# Side-chain changes in a minibinder against molybdenum cofactor cytidylyltransferase

A proline at the start of a helix marks this site on Escherichia coli molybdenum cofactor cytidylyltransferase, and both helices of a 64-residue minibinder close around it. None of the binders described here has been made or assayed, so all structures and outcomes are computed predictions.

Target sequence: MSAIDCIITAAGLSSRMGQWKMMLPWEQGTILDTSIKNALQFCSRIILVTGYRGNELHERYANQSNITIIHNPDYAQGLLTSVKAAVPAVQTEHCFLTHGDMPTLTIDIFRKIWSLRNDGAILPLHNGIPGHPILVSKPCLMQAIQRPNVTNMRQALLMGDHYSVEIENAEIILDIDTPDDFITAKERYTEI

Starting binder: VDAAGLSDREQLIIFARAMAQYDKEHKDEPVGANEWTGTPPPADPDALRQARIARYEEILRELQ

The predicted pose of the binder on its target:
Amino acid sequence: MSAIDCIITAAGLSSRMGQWKMMLPWEQGTILDTSIKNALQFCSRIILVTGYRGNELHERYANQSNITIIHNPDYAQGLLTSVKAAVPAVQTEHCFLTHGDMPTLTIDIFRKIWSLRNDGAILPLHNGIPGHPILVSKPCLMQAIQRPNVTNMRQALLMGDHYSVEIENAEIILDIDTPDDFITAKERYTEI
Amino acid sequence: VDAAGLSDREQLIIFARAMAQYDKEHKDEPVGANEWTGTPPPADPDALRQARIARYEEILRELQ
């Protein structure tokens, strides 16, 4: 199997709790534990980007050889700064990008998106809604993080070579932000 | 916090309590745009926060 890096962001705020929700219980560990475990079923290494209360994540994951922890001190300035902090650690020609609050992503989802790889970005959609994981070539990712006058990661990627792909798996848009999301995720979660 | 030995119901209760407590303790925390898409937050972030707290408490009443 080829080596494949996966950036997991646990630094940005997609909800009001930031990283705290990712450390809440899920199955046999935490939401973040499961998100990492699922990505490692396909990817060879996680680049975990931390921010708010990042010392707690460091203490939990620092001794795992397949997890590289990058602290972003500028996390409050947005997700782009967290991805920018991670890119120098990327060692593979292609890299996945996803979030730590997505414990229902499966190996089959990663395989499907990997099969579509090219020299740009593969942007998965479910019913037209942008989802994760994203697959991107390292050169494309490096260009995206350097684009001037962009305010979000999707805008930066859409300005480069990209291919949006409809994916039938609803899990790609299922991040856990609310208790209703939690209920939906439990209904869809199958032990891998 | 590890979930070992917790049922799905217990995990949901812990999640909902944590979310409600956070919103109550951080009433002045700004609500930003979606960091992935840039979609702006609703125009009234205080109303959004209050609605979320009410929803979390409703779920907790139903679970307890």
């Amino acid at each position: 199997m080829s080596a494949i890096d996966c950036i997991i962001t646990a630094a940005g705020l997609s909800s009001r709790m930031g990283q705290w929700k990712m450390m809440l219980p899920w199955e046999q560990g935490t939401i973040l534990d499961t998100s990492i475990k699922n990505a490692l079923q396909f990817c060879s290494r996680i680049i975990l980007v931390t921010g708010y209360r990042g010392n707690e994540l460091h203490e939990r994951y620092a001794n795992q050889s397949n997890i590289t922890i990058i602290h972003n001190p500028d996390y409050a300035q947005g997700l782009l700064t967290s991805v920018k902090a991670a890119v120098p650690a990327v060692q593979t020609e292609h890299c996945f990008l996803t979030h730590g609050d997505m414990p229902t992503l499966t190996i089959d989802i990663f395989r499907k998106i990997w099969s579509l790889r090219n020299d740009g970005a593969i942007l998965p959609l479910h019913n037209g809604i942008p989802g994760h994981p994203i697959l991107v070539s390292k050169p494309c990712l490096m260009q995206a993080i350097q684009r001037p006058n962009v305010t979000n990661m999707r805008q930066a990627l859409l300005m480069g070579d990209h291919y949006s792909v409809e994916i039938e798996n609803a899990e790609i848009i299922l991040d856990i932000d609310t208790p209703d999301d939690f209920i939906t995720a439990k209904e869809r979660y199958t032990e891998i | 916090v590890d979930a070992a030995g917790l049922s799905d119901r217990e995990q949901l209760i812990i999640f909902a309590r944590a979310m409600a407590q956070y919103d109550k303790e951080h009433k002045d925390e700004p609500v930003g745009a979606n960091e992935w898409t840039g979609t702006p937050p609703p125009a009234d972030p205080d109303a959004l926060r209050q609605a979320r707290i009410a929803r979390y408490e409703e779920i907790l009443r139903e679970l307890q």

Each candidate is built from, and compared with, the current lead, which is initially the starting binder. All changes are to the binder.

## Candidate 1

With glutamine in place of Trp36, the binder is predicted to become neither tighter nor weaker. This loop tryptophan rests among target Leu79, His132, Ile134, Met153, Arg154 and Leu157. Glutamine leaves that largely nonpolar pocket, touches target His99 and hydrogen-bonds to target Arg16, which may compensate. The change is not kept.

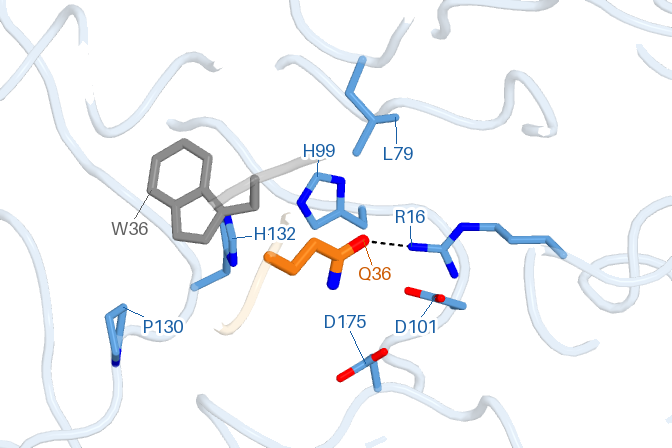
Glutamine in place of Trp36, with the old side chain gray, the new one orange and target residues, including Arg16, His99 and His132, blue. Here and below, any dashes link polar atoms that lie close in one sampled model; the discussion ignores those that don't recur across predictions.

## Candidate 2

Tyrosine in place of both Phe15 and Glu35, with isoleucine in place of Tyr56, is a predicted loss for binding. Tyr15, in the binder's first helix, retains its hydrophobic neighbors and bonds to the backbone of target Asp177, while binder Ile56 still meets target Pro179. In the binder's loop, however, Tyr35 loses the glutamate's hydrogen bonds to the backbone of target Leu13 and Leu79, and binder Trp36 leaves part of its pocket. A loosened loop is a plausible cause, though no change is isolated.

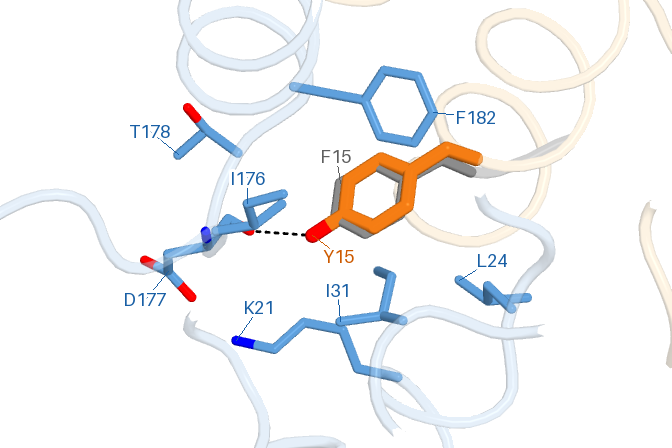
Tyrosine in place of Phe15, beside target Leu24, Ile31, Asp177 and Phe182.

## Candidate 3

The expected effect of tyrosine in place of both Ala16 and Asp23, with leucine in place of Glu35, is much weaker binding. No reliable bound arrangement emerges, so new contacts cannot be read. In the current lead, Ala16 sits against target Pro179, where a ring may not fit, Glu35 bonds to the target backbone, and Asp23 has no lasting partner.

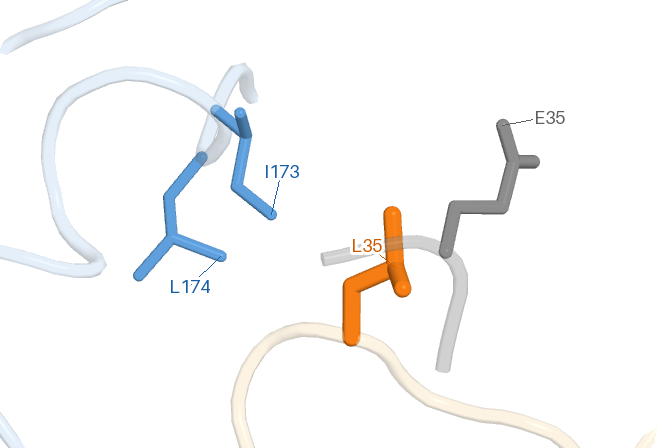
Leucine in place of Glu35, with the old binder overlaid on the new pose and target Ile173 and Leu174 drawn.

## Candidate 4

For modelled binding, tyrosine in place of Met19, isoleucine in place of Glu35 and phenylalanine in place of Trp36 are together strongly detrimental. The binder's placement is again uncertain. The changes alter a helix contact with target Met17 and both loop residues that meet target Leu79, and their effects cannot be separated.

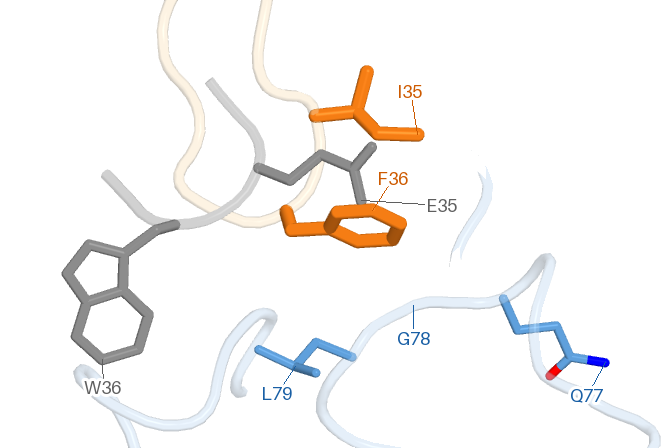
Phenylalanine in place of Trp36 and isoleucine in place of Glu35, with the old binder overlaid on the new pose, near target Gln77, Gly78 and Leu79.

## Candidate 5

Serine in place of Asp8 has an unfavorable computed effect on binding. The aspartate, early in the first helix, forms a salt bridge with target Lys186 despite lying near the like charge of target Glu27. Serine still touches the lysine but cannot pair with its charge, which apparently costs more than removing the repulsion saves.

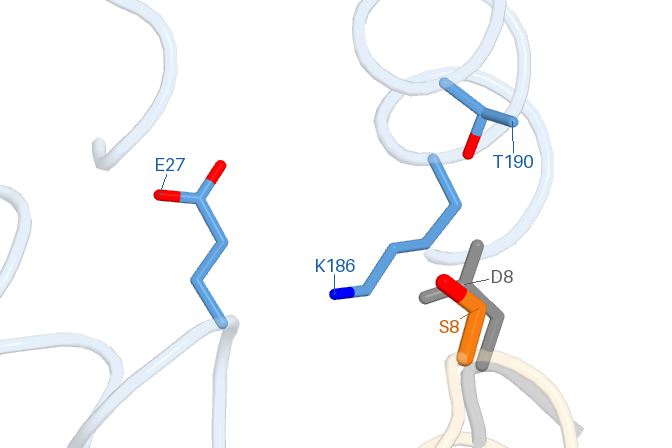
Serine in place of Asp8, near target Glu27, Lys186 and Thr190.

## Candidate 6

With phenylalanine in place of Met19, leucine in place of Glu35 and glutamine in place of Arg52, the design becomes a weaker binder in the prediction. The phenylalanine reaches beyond target Met17 to Lys21, Leu24 and Asp177 through Pro179, and the second-helix glutamine hydrogen-bonds to target Arg16. The leucine only grazes the target, and its side chain cannot form the glutamate's hydrogen bonds, a loss that may outweigh the added contacts.

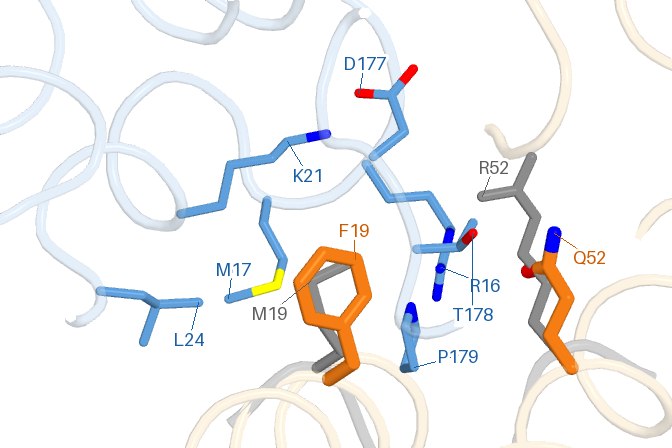
Phenylalanine in place of Met19 and glutamine in place of Arg52, with target Arg16, Met17, Leu24 and Pro179.

## Candidate 7

Asparagine in place of Phe15 is predicted to be binding-neutral. The ring lies among target Leu24, Ile31, Ile176, Thr178, Pro179 and Phe182. Asparagine retains target Leu24 and Phe182 and bonds to the backbone of target Pro25, while binder Met19 gains packing nearby. These additions may offset the lost ring. The current lead stands.

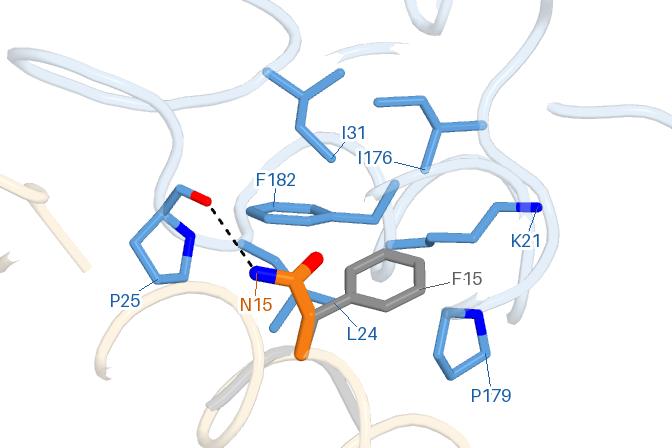
Asparagine in place of Phe15, among target Leu24, Pro25, Ile31 and Phe182.

## Candidate 8

The expected effect of glutamate in place of Gln11 is that binding gets neither stronger nor weaker. Either first-helix side chain lies against target Pro25, Trp26 and Phe182 and bonds to the backbone of target Glu27. The new charge turns a hydrogen bond with target Lys186 into a salt bridge, but repulsion from Glu27 may cancel the benefit. The binder keeps Gln11.

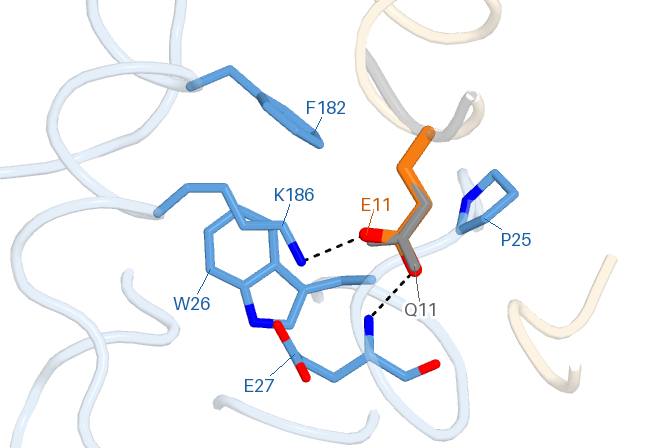
Glutamate in place of Gln11, with target Trp26, Glu27 and Lys186.

## Candidate 9

For predicted binding, tryptophan in place of Asp8 is neutral. The salt bridge and nearby repulsion both disappear, and the indole lies against target Trp26, Phe182 and Lys186. This broader packing may repay the lost charge pair in a way serine cannot. The change is not carried forward.

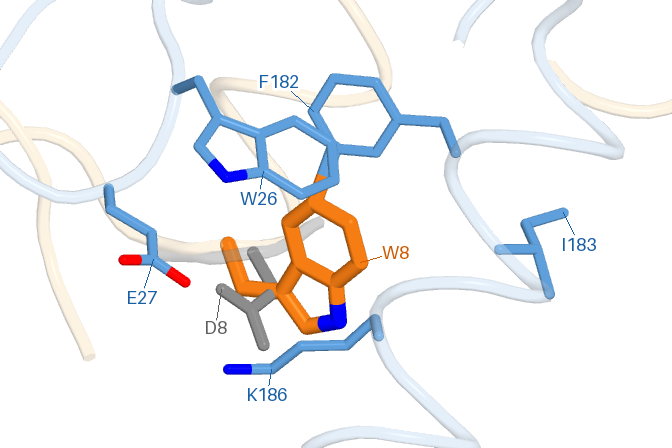
Tryptophan in place of Asp8, beside target Trp26, Phe182 and Lys186.

## Candidate 10

Serine in place of Ala33 has a favorable computed effect on binding. Neither residue at this loop position holds a contact with the target. Nearby, binder Trp36 gains a hydrogen bond to target His132 and loses its backbone-to-backbone bond with target Arg154. The loop may settle differently, but the contacts give no direct explanation. This candidate becomes the current lead.

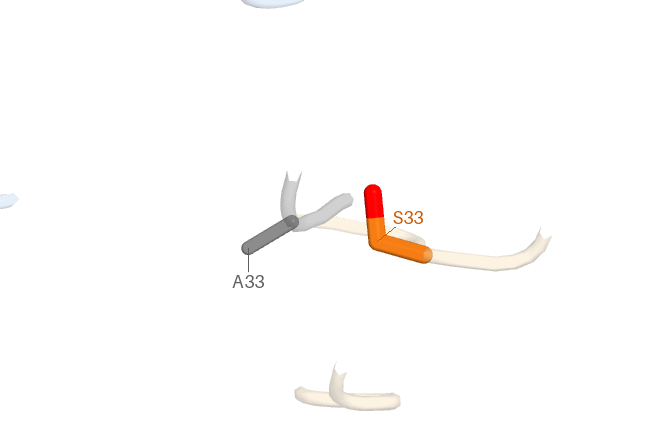
Serine in place of Ala33, with no target residue near enough to draw.

## Candidate 11

Once asparagine is introduced in place of Ala18, the modelled binder is neither tighter nor weaker. Both first-helix residues touch target Trp20 and Leu24, and the amide finds no hydrogen bond on this mostly nonpolar patch. Alanine stays.

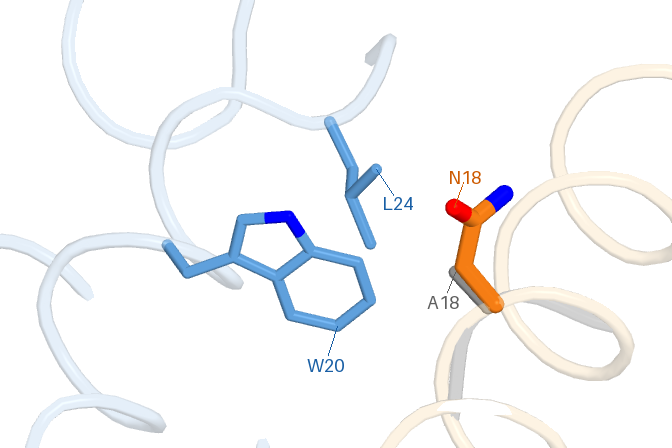
Asparagine in place of Ala18, beside target Trp20 and Leu24.

## Candidate 12

Phenylalanine in place of Tyr22, glycine in place of Asp28 and leucine in place of Ile59 amount to a predicted loss for binding. The first-helix ring loses its hydrogen bond to the backbone of target Met17 and shifts toward target Leu13, Gln19 and Tyr52. Glycine removes the loop's salt bridge with target Arg16, while leucine preserves contact with target Pro179. Either polar loss could be responsible.

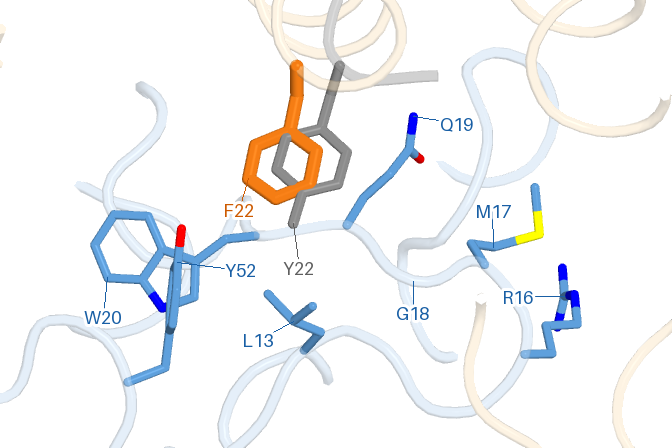
Phenylalanine in place of Tyr22, with target Arg16, Met17, Gln19 and Trp20.

## Candidate 13

The expected effect of aspartate in place of Trp36 is that binding gets weaker. Aspartate gives up the pocket around target Leu79, His132 and Met153 for a hydrogen bond to target His99. Glutamine is tolerated here in the starting binder, so lost bulk alone is an incomplete explanation. The shorter, charged side chain may be costlier to take out of water, and it lacks glutamine's bond to target Arg16.

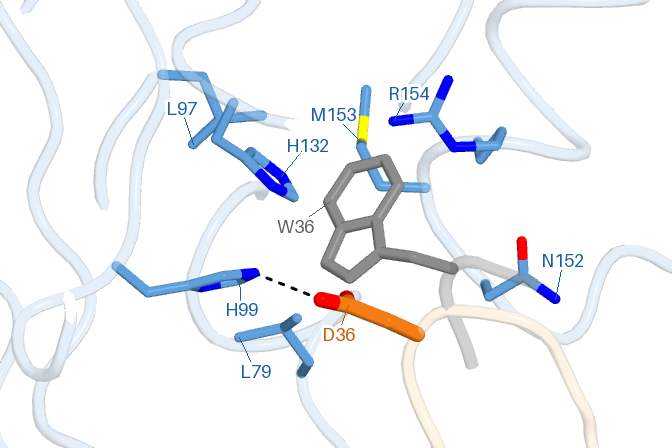
Aspartate in place of Trp36, with target Leu79, His99, His132 and Met153.

## Candidate 14

For predicted binding, proline in place of Ala4, aspartate in place of Pro30 and leucine in place of Val31 are jointly beneficial. All lie in loops and at most brush the target, before or after. Binder Trp36 regains its backbone-to-backbone bond with target Arg154, but binder Ala18 and Tyr22 lose touch with target Trp20. The contacts do not explain the gain, which may reflect loop shape. All three changes enter the current lead.

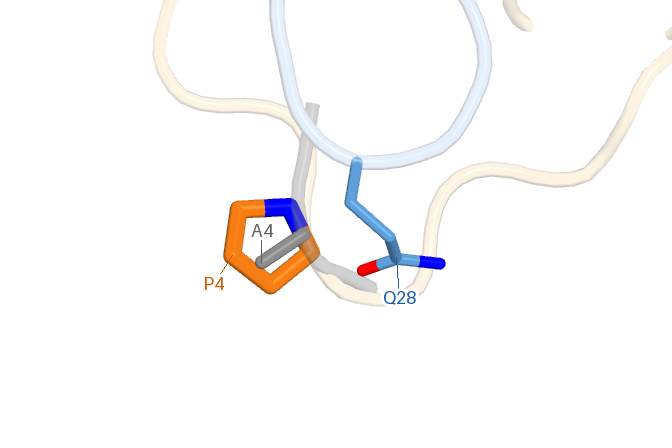
Proline in place of Ala4, near target Gln28.

## Candidate 15

Phenylalanine in place of His26 has a favorable computed effect on binding. The histidine, in the loop after the first helix, only skims target Arg16, whereas phenylalanine rests against both that arginine and target Trp20. Binder Ala18 and Gln21 also gain contact with the tryptophan. A nonpolar ring plausibly suits the flat faces of these two target side chains, and the change is kept.

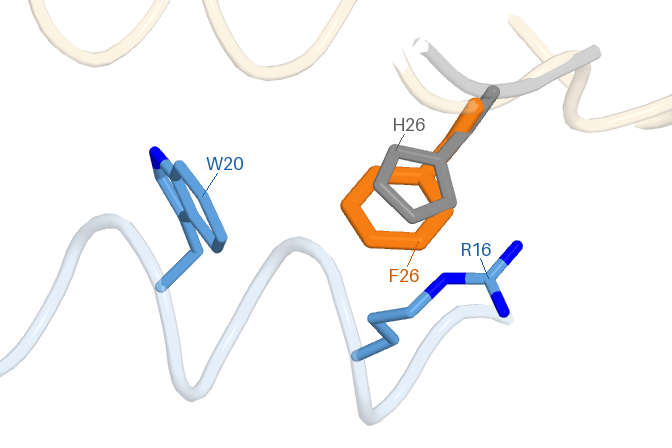
Phenylalanine in place of His26, beside target Arg16 and Trp20.

## The resulting design

Candidate 15 is the best overall and is predicted to bind far better than the starting binder. It carries Pro4, Phe26, Asp30, Leu31 and Ser33, all in loops.

Final binder: VDAPGLSDREQLIIFARAMAQYDKEFKDEDLGSNEWTGTPPPADPDALRQARIARYEEILRELQ

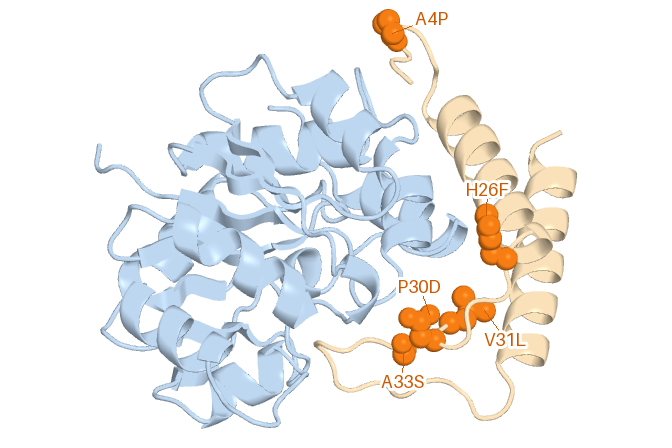
The whole final complex, with the target pale blue, the binder pale orange and side chains that differ from the start as orange spheres.

## What this target wants

The predictions favor a binder whose Leu12, Phe15, Ala16, Tyr56 and Ile59 form a largely nonpolar surface around target Pro179. Complementary charges accompany it, with binder Asp2, Asp8, Asp28 and Arg55 pairing with target Arg60, Lys186, Arg16 and Asp180, respectively. Aromatic rings at binder positions 22 and 26 cover target Arg16 and Trp20, and binder Trp36 occupies the pocket by target His132. Serine at binder position 33 helps without a contact of its own.

Replacements that bring compensating contacts can be tolerated, as with binder Trp8, Glu11, Asn15 and Gln36. The predictions disfavor serine at position 8, aspartate at 36, and the combination that removes the Tyr22 hydroxyl and the Asp28 charge. They also favor keeping binder Glu35 against the target backbone, since every candidate that replaces it fares worse, although it is never changed alone.